A phenylalanine sits at the very end of our target sequence, a large aromatic ring at the tip of a loop. The target is an ankyrin repeat domain-containing protein from Dickeya fangzhongdai, or possibly one domain of it, and the binder is a 117-residue nanobody.

Target sequence: MRENNSDEFISWLVFNASYSESKDYIVGIDINRVNSEGKNALFYADYDKSKLLIECGIDVNKVDIDGNNALYRANYDKALLLIKNGINVNQINRDGENALFVSDYRTSVLLIEYGVNINQVDVYGRNSLFSCDHKKGMFLIEKGIDTKQKNILFGEMALDVFYYKSKCEIF

Starting nanobody: QVQLVESGGGLVQAGDSLRLSCAASGRLLRVTTAGWFRQAPGKERERVASINFLRDKIDYADSVKGRFTISRDNAKRTLYLQMNTLKPEDTAVYYCAATFLGKKAYWGQGTQVTVSS

Folding the sequences together gives this model.
Amino acid sequence: MRENNSDEFISWLVFNASYSESKDYIVGIDINRVNSEGKNALFYADYDKSKLLIECGIDVNKVDIDGNNALYRANYDKALLLIKNGINVNQINRDGENALFVSDYRTSVLLIEYGVNINQVDVYGRNSLFSCDHKKGMFLIEKGIDTKQKNILFGEMALDVFYYKSKCEIF
Amino acid sequence: QVQLVESGGGLVQAGDSLRLSCAASGRLLRVTTAGWFRQAPGKERERVASINFLRDKIDYADSVKGRFTISRDNAKRTLYLQMNTLKPEDTAVYYCAATFLGKKAYWGQGTQVTVSS
């Protein structure tokens, strides 16, 4: 028996899921196989492929070696699909982050609507206001994120980091 | 991506001065705060001095106020700690650290400072 590279298998599965709309094409394949990062195909699939994979019984809540589920890299449409199919909106990764930490503005609106914890604080004492663009940050402030949250290392305030980016020195 | 390297530590007598340097290399990033920490044997790592670039504010630990001065040279990508009137209780491994826009903090490997009485 010849072992396949797990990354090649996942890439092949994602490509074939996009190519085939038939469940019979996927029968007999270990749809839940993971690569060296602990990711199944759902982590890489676009919306249409994700819909097919979910219909075929992929594990929606697979967690990779960093503690992320597929929601962490999902655009708006994929995120909605995953949420409607029971993904854990409040998954917490190894850094103490939920998906709100890494989502764009549009997806952040969706995550808040579906009950993501806006008050999540990572292992560095940071909430999601520390690393967002202007539009997302103004939205989070409107929704009541703690603007006075201080990180552990230097006690920097979330609001200061958000508003004063232009004063940062290149080091 | 970014590497911080400390230098300038050593063995000195009480009352002496030392100047520590922390040179950055690699990718240019926008720093929010940079500073110096120290860890004596059997103790927790503690902040010694920091520059918060967001507020243009310098903070010192009470135990070093008036004796230590933090400064920088952006052209050389270097952070400095001038340590005057050294005491045996200043003996520690000294680390530089910096935070940047985003969540990544970078640490140096440390430089030993030993102050004999």
């Amino acid at each position: 028996m010849r072992e396949n590279n797990s990354d090649e298998f996942i890439s092949w599965l994602v490509f074939n899921a996009s190519y085939s709309e038939s469940k019979d094409y996927i029968v007999g394949i270990d749809i839940n196989r993971v690569n060296s990062e602990g990711k199944n195909a759902l982590f890489y699939a676009d919306y249409d492929k994700s819909k097919l994979l979910i219909e075929c019984g992929i594990d929606v809540n697979k967690v990779d070696i960093d503690g992320n589920n597929a929601l962490y890299r999902a655009n708006y449409d994929k995120a909605l699909l995953l949420i409607k199919n029971g993904i854990n909106v409040n998954q917490i990764n190894r850094d103490g982050e939920n998906a709100l930490f890494v989502s764009d503005y549009r997806t952040s609106v969706l995550l808040i609507e579906y009950g993501v914890n806006i008050n999540q604080v990572d292992v560095y004492g940071r909430n999601s206001l520390f690393s967002c663009d202007h539009k997302k940050g103004m939205f989070l402030i409107e929704k009541g994120i703690d603007t006075k949250q201080k990180n552990i290392l230097f006690g920097e305030m979330a609001l200061d980091v958000f508003y004063y980016k232009s004063k940062c020195e290149i080091f | 991506q970014v590497q911080l390297v400390e230098s300038g530590g050593g063995l000195v007598q009480a009352g002496d001065s030392l100047r520590l340097s922390c040179a950055a290399s690699g990718r240019l990033l926008r720093v929010t705060t940079a500073g110096w920490f120290r860890q004596a044997p059997g103790k927790e790592r503690e902040r010694v001095a920091s520059i918060n670039f967001l507020r243009d504010k310098i903070d010192y630990a009470d135990s070093v106020k008036g004796r230590f001065t933090i400064s920088r040279d952006n052209a050389k990508r270097t952070l400095y700690l001038q340590m005057n009137t050294l005491k045996p209780e200043d003996t520690a491994v000294y680390y530089c650290a910096a935070t940047f826009l985003g969540k990544k903090a970078y640490w140096g490997q440390g430089t030993q400072v030993t102050v004999s009485s």

All structures and outcomes here come from computation, not from experiment. Residues are numbered sequentially along each chain, without an antibody numbering scheme. Every substitution is in the binder, whose recognition loops are CDR1, CDR2 and CDR3. Each mutant is built on the running best and compared with it.

Q: Would p.Gly35Glu, which adds an acid to CDR1, disrupt predicted binding? The starting nanobody cannot be placed reliably on the target, so its contacts are unknown.

A: Yes, predicted binding is disrupted. The mutant cannot be placed reliably either, so no contact explains the loss.

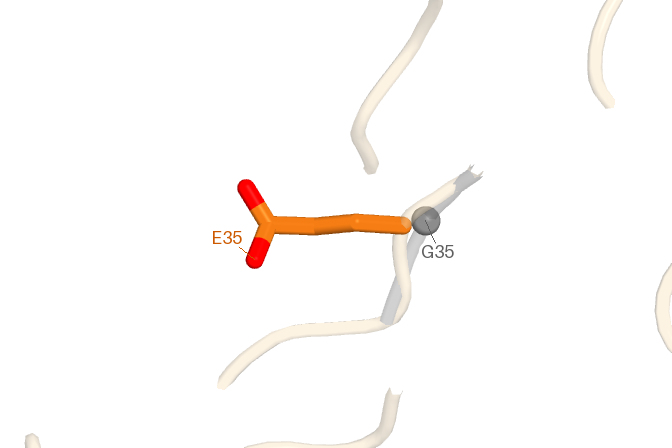
In this overlay of the old binder on the p.Gly35Glu pose, the old residue is gray and the new one orange, with no target residue (blue in close-ups) near enough to draw. Only one of the repeated predictions is pictured each time, with dashes for its possible hydrogen bonds; the text counts only contacts that most of the models share.

Q: Do p.Leu29His in CDR1 and p.Thr99Arg in CDR3 compromise recognition of the target?

A: Yes, modelled recognition is compromised. One site turns more polar and the other gains a long, charged side chain, but the pose is uncertain and either could be responsible.

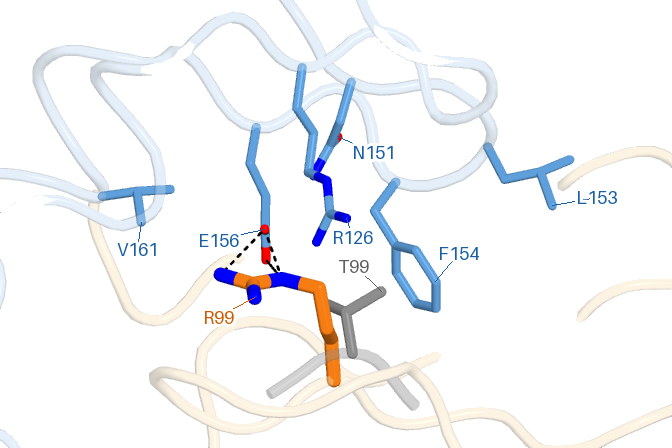
Binder p.Thr99Arg with target Arg126, Leu153, Phe154 and Glu156.

Q: Which label fits p.Thr33Arg in CDR1 with p.Leu101Phe in CDR3: beneficial, detrimental or neutral?

A: Detrimental, by prediction. Both side chains grow, so crowding is possible, though there is no dependable structure to check.

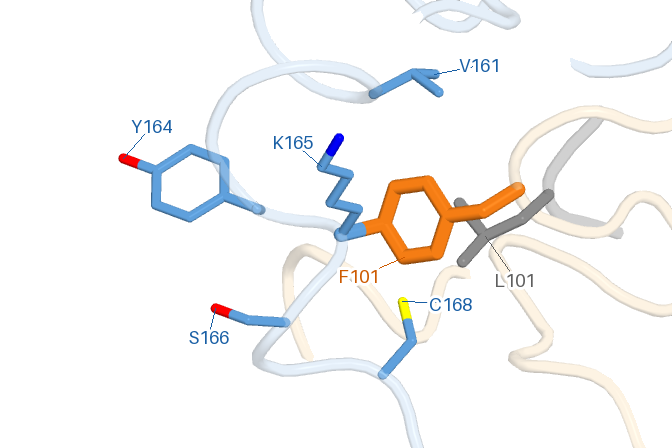
Binder p.Leu101Phe with target Val161, Tyr164, Lys165 and Cys168.

Q: Is the interaction likely to be reinforced by p.Gly35Asp in CDR1 and p.Ala98Thr in CDR3?

A: No, it is predicted to be undermined, and the pose stays unresolved. Both acids tried at binder position 35 accompany a loss, hinting that negative charge is unwelcome there.

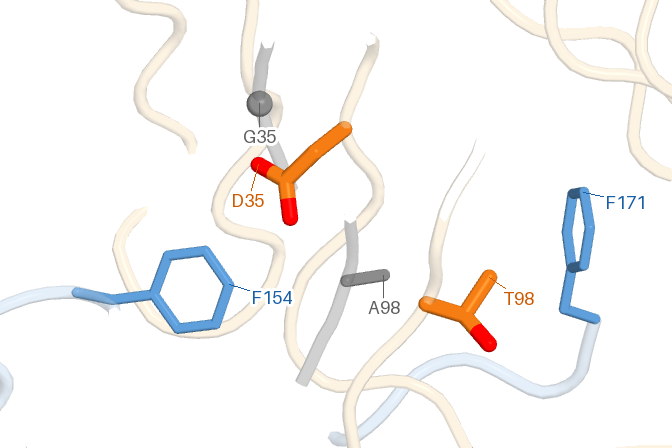
Binder p.Gly35Asp and p.Ala98Thr with target Phe154 and Phe171.

Q: What happens to predicted affinity when p.Arg30Leu enters CDR1 and p.Leu54His enters CDR2?

A: Predicted affinity falls. One loop trades charge for hydrocarbon while the other becomes more polar, and the two effects cannot be separated.

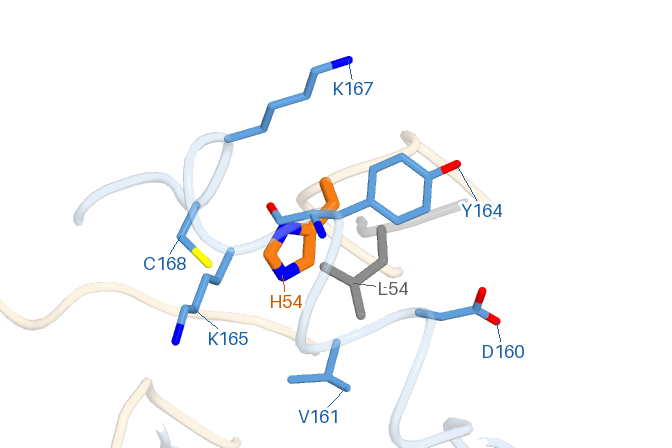
Binder p.Leu54His with target Asp160, Val161, Tyr164 and Cys168.

Q: Would p.Arg55Tyr in CDR2 and p.Gly102Ser in CDR3 disrupt modelled binding?

A: Yes, modelled binding is disrupted. Losing a positive charge or glycine's flexibility might matter, but the placement is too uncertain to say.

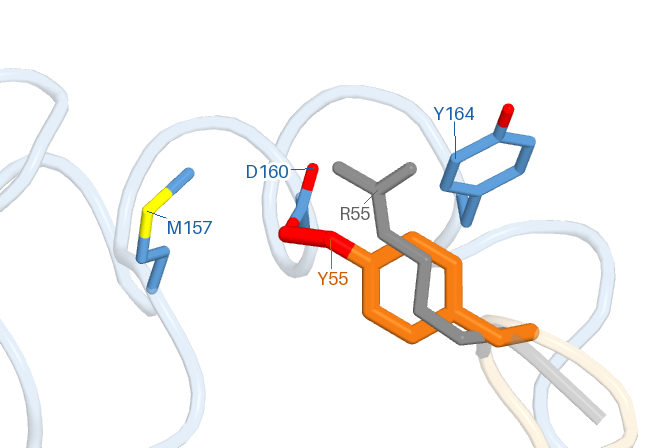
Binder p.Arg55Tyr with target Met157, Asp160 and Tyr164.

Q: Do p.Val31Ile and p.Thr33Leu, both in CDR1, compromise recognition?

A: Yes, predicted recognition suffers. The extra hydrophobic bulk does not settle the nanobody on the target.

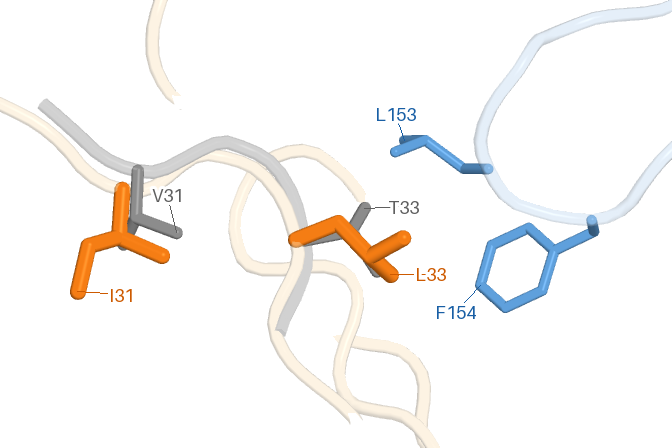
Binder p.Val31Ile and p.Thr33Leu with target Leu153 and Phe154, the old binder overlaid on the new pose.

Q: Is p.Thr33Ile in CDR1 with p.Ser50Gly in CDR2 beneficial, detrimental or neutral?

A: Detrimental in the model. Each substitution removes a hydroxyl, which could cost hydrogen bonds, although no partners can be assigned.

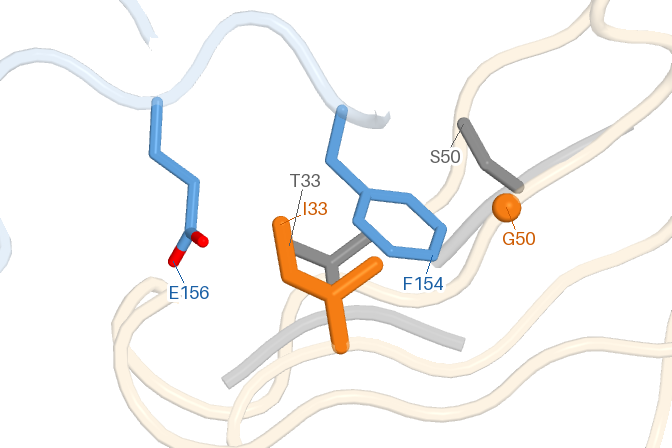
Binder p.Thr33Ile and p.Ser50Gly with target Phe154 and Glu156.

Q: Are p.Gly35Trp in CDR1 and p.Ser50Phe in CDR2 likely to reinforce the interaction?

A: No, the computed interaction is undermined. Large rings may not fit where such small residues stood, but the orientation remains unclear.

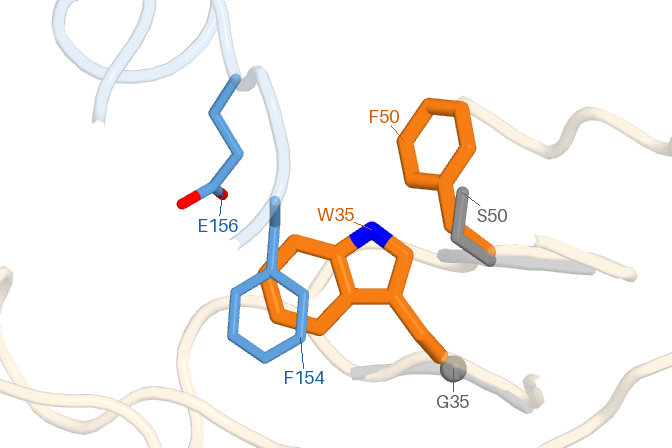
Binder p.Gly35Trp and p.Ser50Phe with target Phe154 and Glu156, the old binder overlaid on the new pose.

Q: What happens to expected affinity when p.Thr33Leu is introduced into CDR1 alone?

A: Expected affinity falls. Contacts are still unknown, but this time the substitution is isolated, suggesting that threonine's hydroxyl or compact shape is useful.

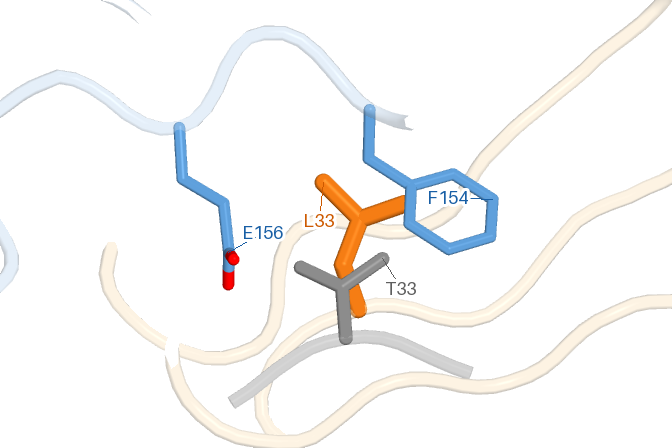
Binder p.Thr33Leu with target Phe154 and Glu156.

Q: Would p.Leu29Val in CDR1 and p.Ala98Leu in CDR3 disrupt computed binding?

A: Yes, computed binding is disrupted. One hydrophobic side chain shrinks and another grows, with no trustworthy pose to show which matters.

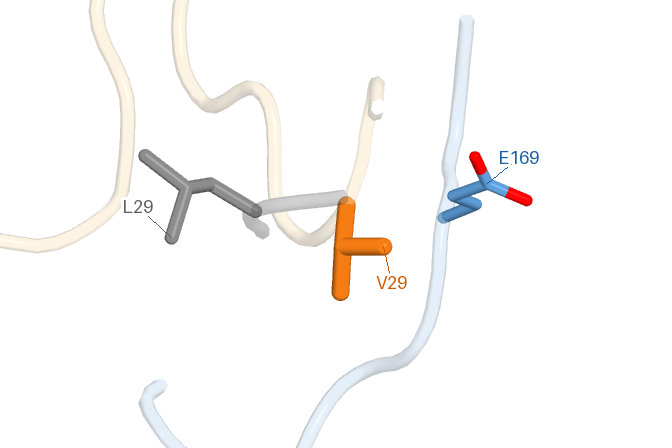
Binder p.Leu29Val with target Glu169.

Q: Do p.Thr33Val in CDR1 and p.Ala97Gly in CDR3 compromise recognition?

A: Yes, predicted recognition is compromised, and the starting nanobody remains the running best. Valine mimics threonine's shape without its hydroxyl, which points toward that group, although the glycine could also contribute.

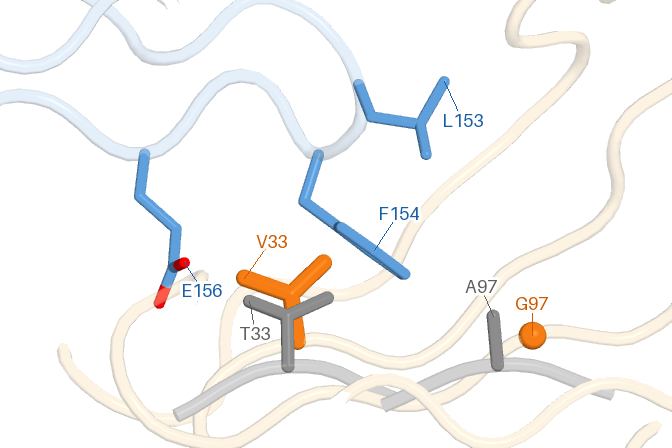
Binder p.Thr33Val and p.Ala97Gly with target Leu153, Phe154 and Glu156.

Q: Which label fits p.Lys103Asp, a charge reversal in CDR3: beneficial, detrimental or neutral?

A: Beneficial, by prediction, and this mutant becomes the running best. The nanobody now takes a credible pose, with its Asp103 just grazing target Arg126. An acid plausibly suits that positive neighbour better than lysine does, though so light a contact may not be the whole explanation.

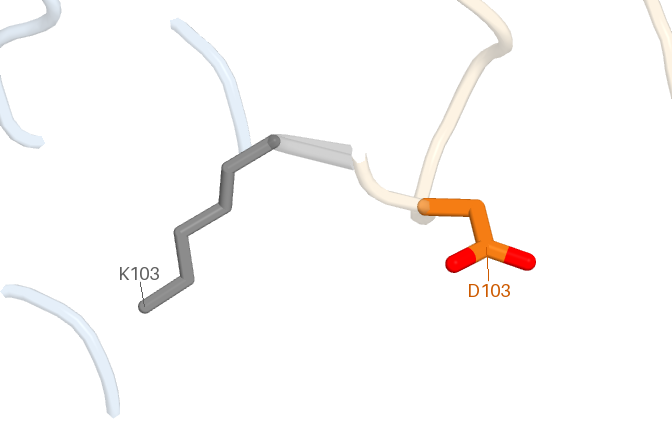
Binder p.Lys103Asp, with the old binder overlaid on the new pose and no target residue near enough to draw.

Q: Is the interaction likely to be reinforced by p.Leu54Arg and p.Ala97Asn? In CDR2, Leu54 rests against target Asp160, Val161, Tyr164 and Cys168, while Ala97 in CDR3 brushes target Leu153 and Phe154.

A: No, it is predicted to be severely undermined, and the defined pose disappears. Both substitutions bring larger, polar groups to mostly hydrophobic surfaces, where they probably fit poorly and are costly to shield from water.

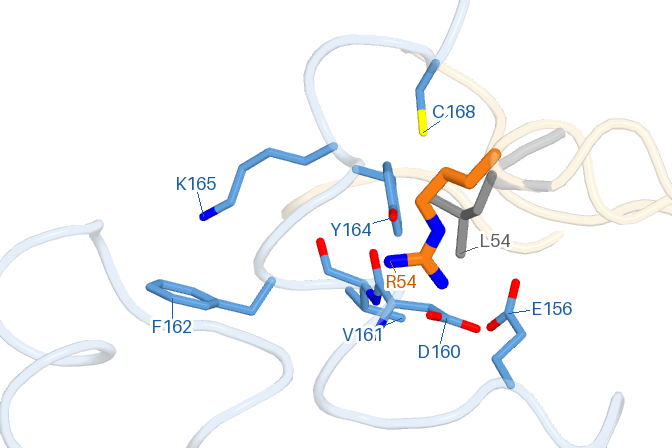
Binder p.Leu54Arg, overlaid on the earlier design's pose, with target Asp160, Val161, Tyr164 and Cys168.

Q: What happens to predicted affinity with p.Ala34Ile and p.Ala105Pro? Ala34 in CDR1 only just reaches target Phe154, and Ala105 in CDR3 skims target Leu153.

A: Predicted affinity rises sharply, and both substitutions join the running best. Binder Ile34 now lies against target Phe171, and binder Pro105 against target Tyr124. Both offer more hydrocarbon to an aromatic ring, and proline may also stiffen CDR3, but neither can take sole credit.

The wider interface shifts too. Binder Phe53 gains contact with target Glu169, and binder Ala97 and Thr99 settle onto target Leu153. Meanwhile, binder Arg55 stops packing against target Asp160, and binder Arg77 and Phe100 against target Phe171.

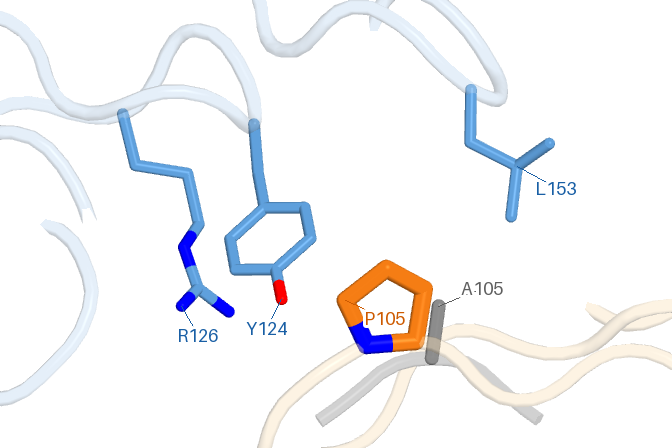
Binder p.Ala105Pro with target Tyr124, Arg126 and Leu153.

Q: Would p.Thr99Ser and p.Leu101Pro in CDR3 disrupt predicted binding? Binder Thr99 touches target Leu153 and Phe154 and hydrogen bonds to target Glu156, while binder Leu101 leans on target Lys165 and Cys168.

A: Yes, predicted binding is disrupted, so the running best stands. Ser99 keeps the hydrogen bond and target Phe154 but loses target Leu153, and Pro101 retains only target Cys168. New contacts from binder Arg77 to target Phe171 and binder Pro105 to target Leu153 do not compensate. Proline's shorter reach or constrained backbone is a plausible cause, though it is not tested alone.

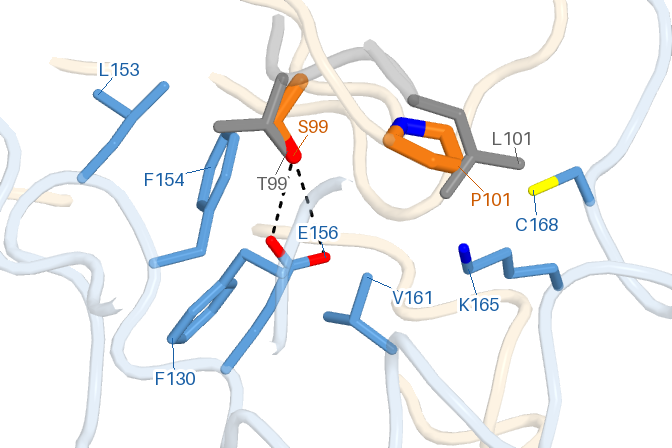
Binder p.Thr99Ser and p.Leu101Pro with target Leu153, Phe154, Glu156, Lys165 and Cys168.

Q: Do p.Phe53Glu and p.Thr99Tyr compromise recognition? Phe53 in CDR2 lies against target Glu169, and Thr99 in CDR3 contacts target Leu153, Phe154 and Glu156.

A: Yes, modelled recognition is badly compromised, and the mutant is set aside. No reliable pose survives. Glu53 may repel target Glu169, and tyrosine may be too large for the space threonine fills.

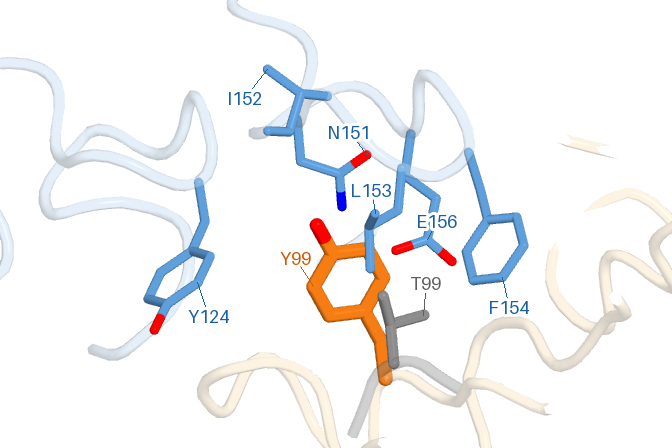
Binder p.Thr99Tyr with target Tyr124, Leu153, Phe154 and Glu156.

Q: Is p.Thr99Ser with p.Phe100Val beneficial, detrimental or neutral? In CDR3, Thr99 sits against target Leu153 and Phe154 and hydrogen bonds to target Glu156, whereas Phe100 has no consistent target partner.

A: Beneficial in the model, and both substitutions are kept. Ser99 again holds target Phe154 and Glu156, while Val100 lightly brushes target Arg126. Binder Arg55 gains packing with target Tyr164 and binder Arg77 with target Phe171, as binder Val31 loses its packing with target Glu169.

Because p.Thr99Ser appears in both a loss and a gain, its companion substitution probably decides the result. Trimming an idle aromatic ring may help CDR3 settle, though valine's faint contact explains little.

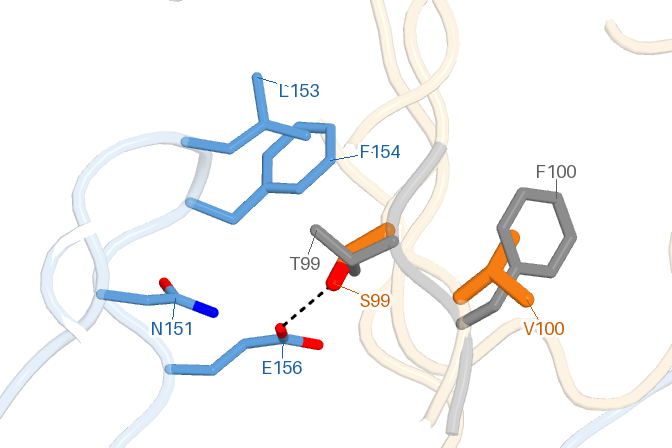
Binder p.Thr99Ser and p.Phe100Val with target Asn151, Leu153, Phe154 and Glu156.

That mutant is the best design overall, carrying p.Ala34Ile, p.Thr99Ser, p.Phe100Val, p.Lys103Asp and p.Ala105Pro. It is predicted to bind far better than the start, with a confidently modelled interface.

Final nanobody: QVQLVESGGGLVQAGDSLRLSCAASGRLLRVTTIGWFRQAPGKERERVASINFLRDKIDYADSVKGRFTISRDNAKRTLYLQMNTLKPEDTAVYYCAASVLGDKPYWGQGTQVTVSS

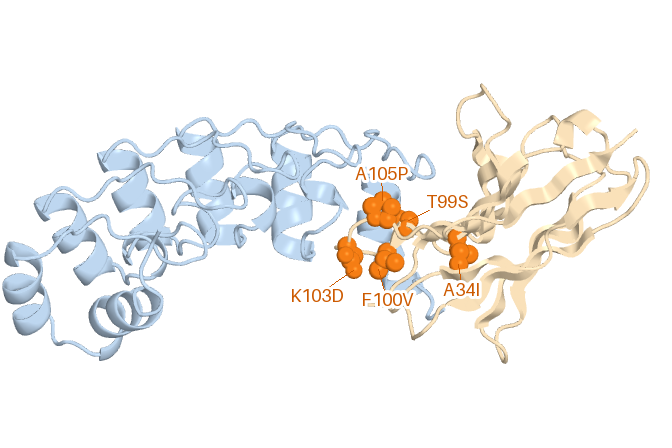
The whole final complex, with the target pale blue, the binder pale orange and side chains that differ from the start as orange spheres.

So what does this target want? The predictions favor hydrophobic cover for its loop residues. Target Phe171 is surrounded by binder Leu28 and Ile34, along with framework residues Leu4, Ala24, Arg77 and Leu79. The target's Leu153 and Phe154 pair meets binder Thr33, Phe37, Ser50, Ala97, Ser99, Pro105 and Trp107, with that proline also reaching target Tyr124. On the helix, binder Leu54 covers target Val161 and Tyr164, and binder Leu101 lies along target Lys165.

They also favor small hydroxyl-bearing side chains around target Glu156, supplied by binder Thr32, Thr33 and Ser99. The CDR1 backbone hydrogen bonds to the backbone of target Glu169 and Phe171. Salt bridges join binder Arg55, Asp56 and Arg72 to target Asp160, Lys167 and Glu169, respectively. At binder position 103, linked to target Arg126 by a backbone hydrogen bond, aspartate is preferred to lysine.

The predictions argue most directly against glutamate at binder position 35 and leucine at 33. With less certainty, since these substitutions come in pairs, they discourage other replacements of binder Thr33, charged or polar residues at 53, 54 and 97, bulky ones at 99, and proline at 101.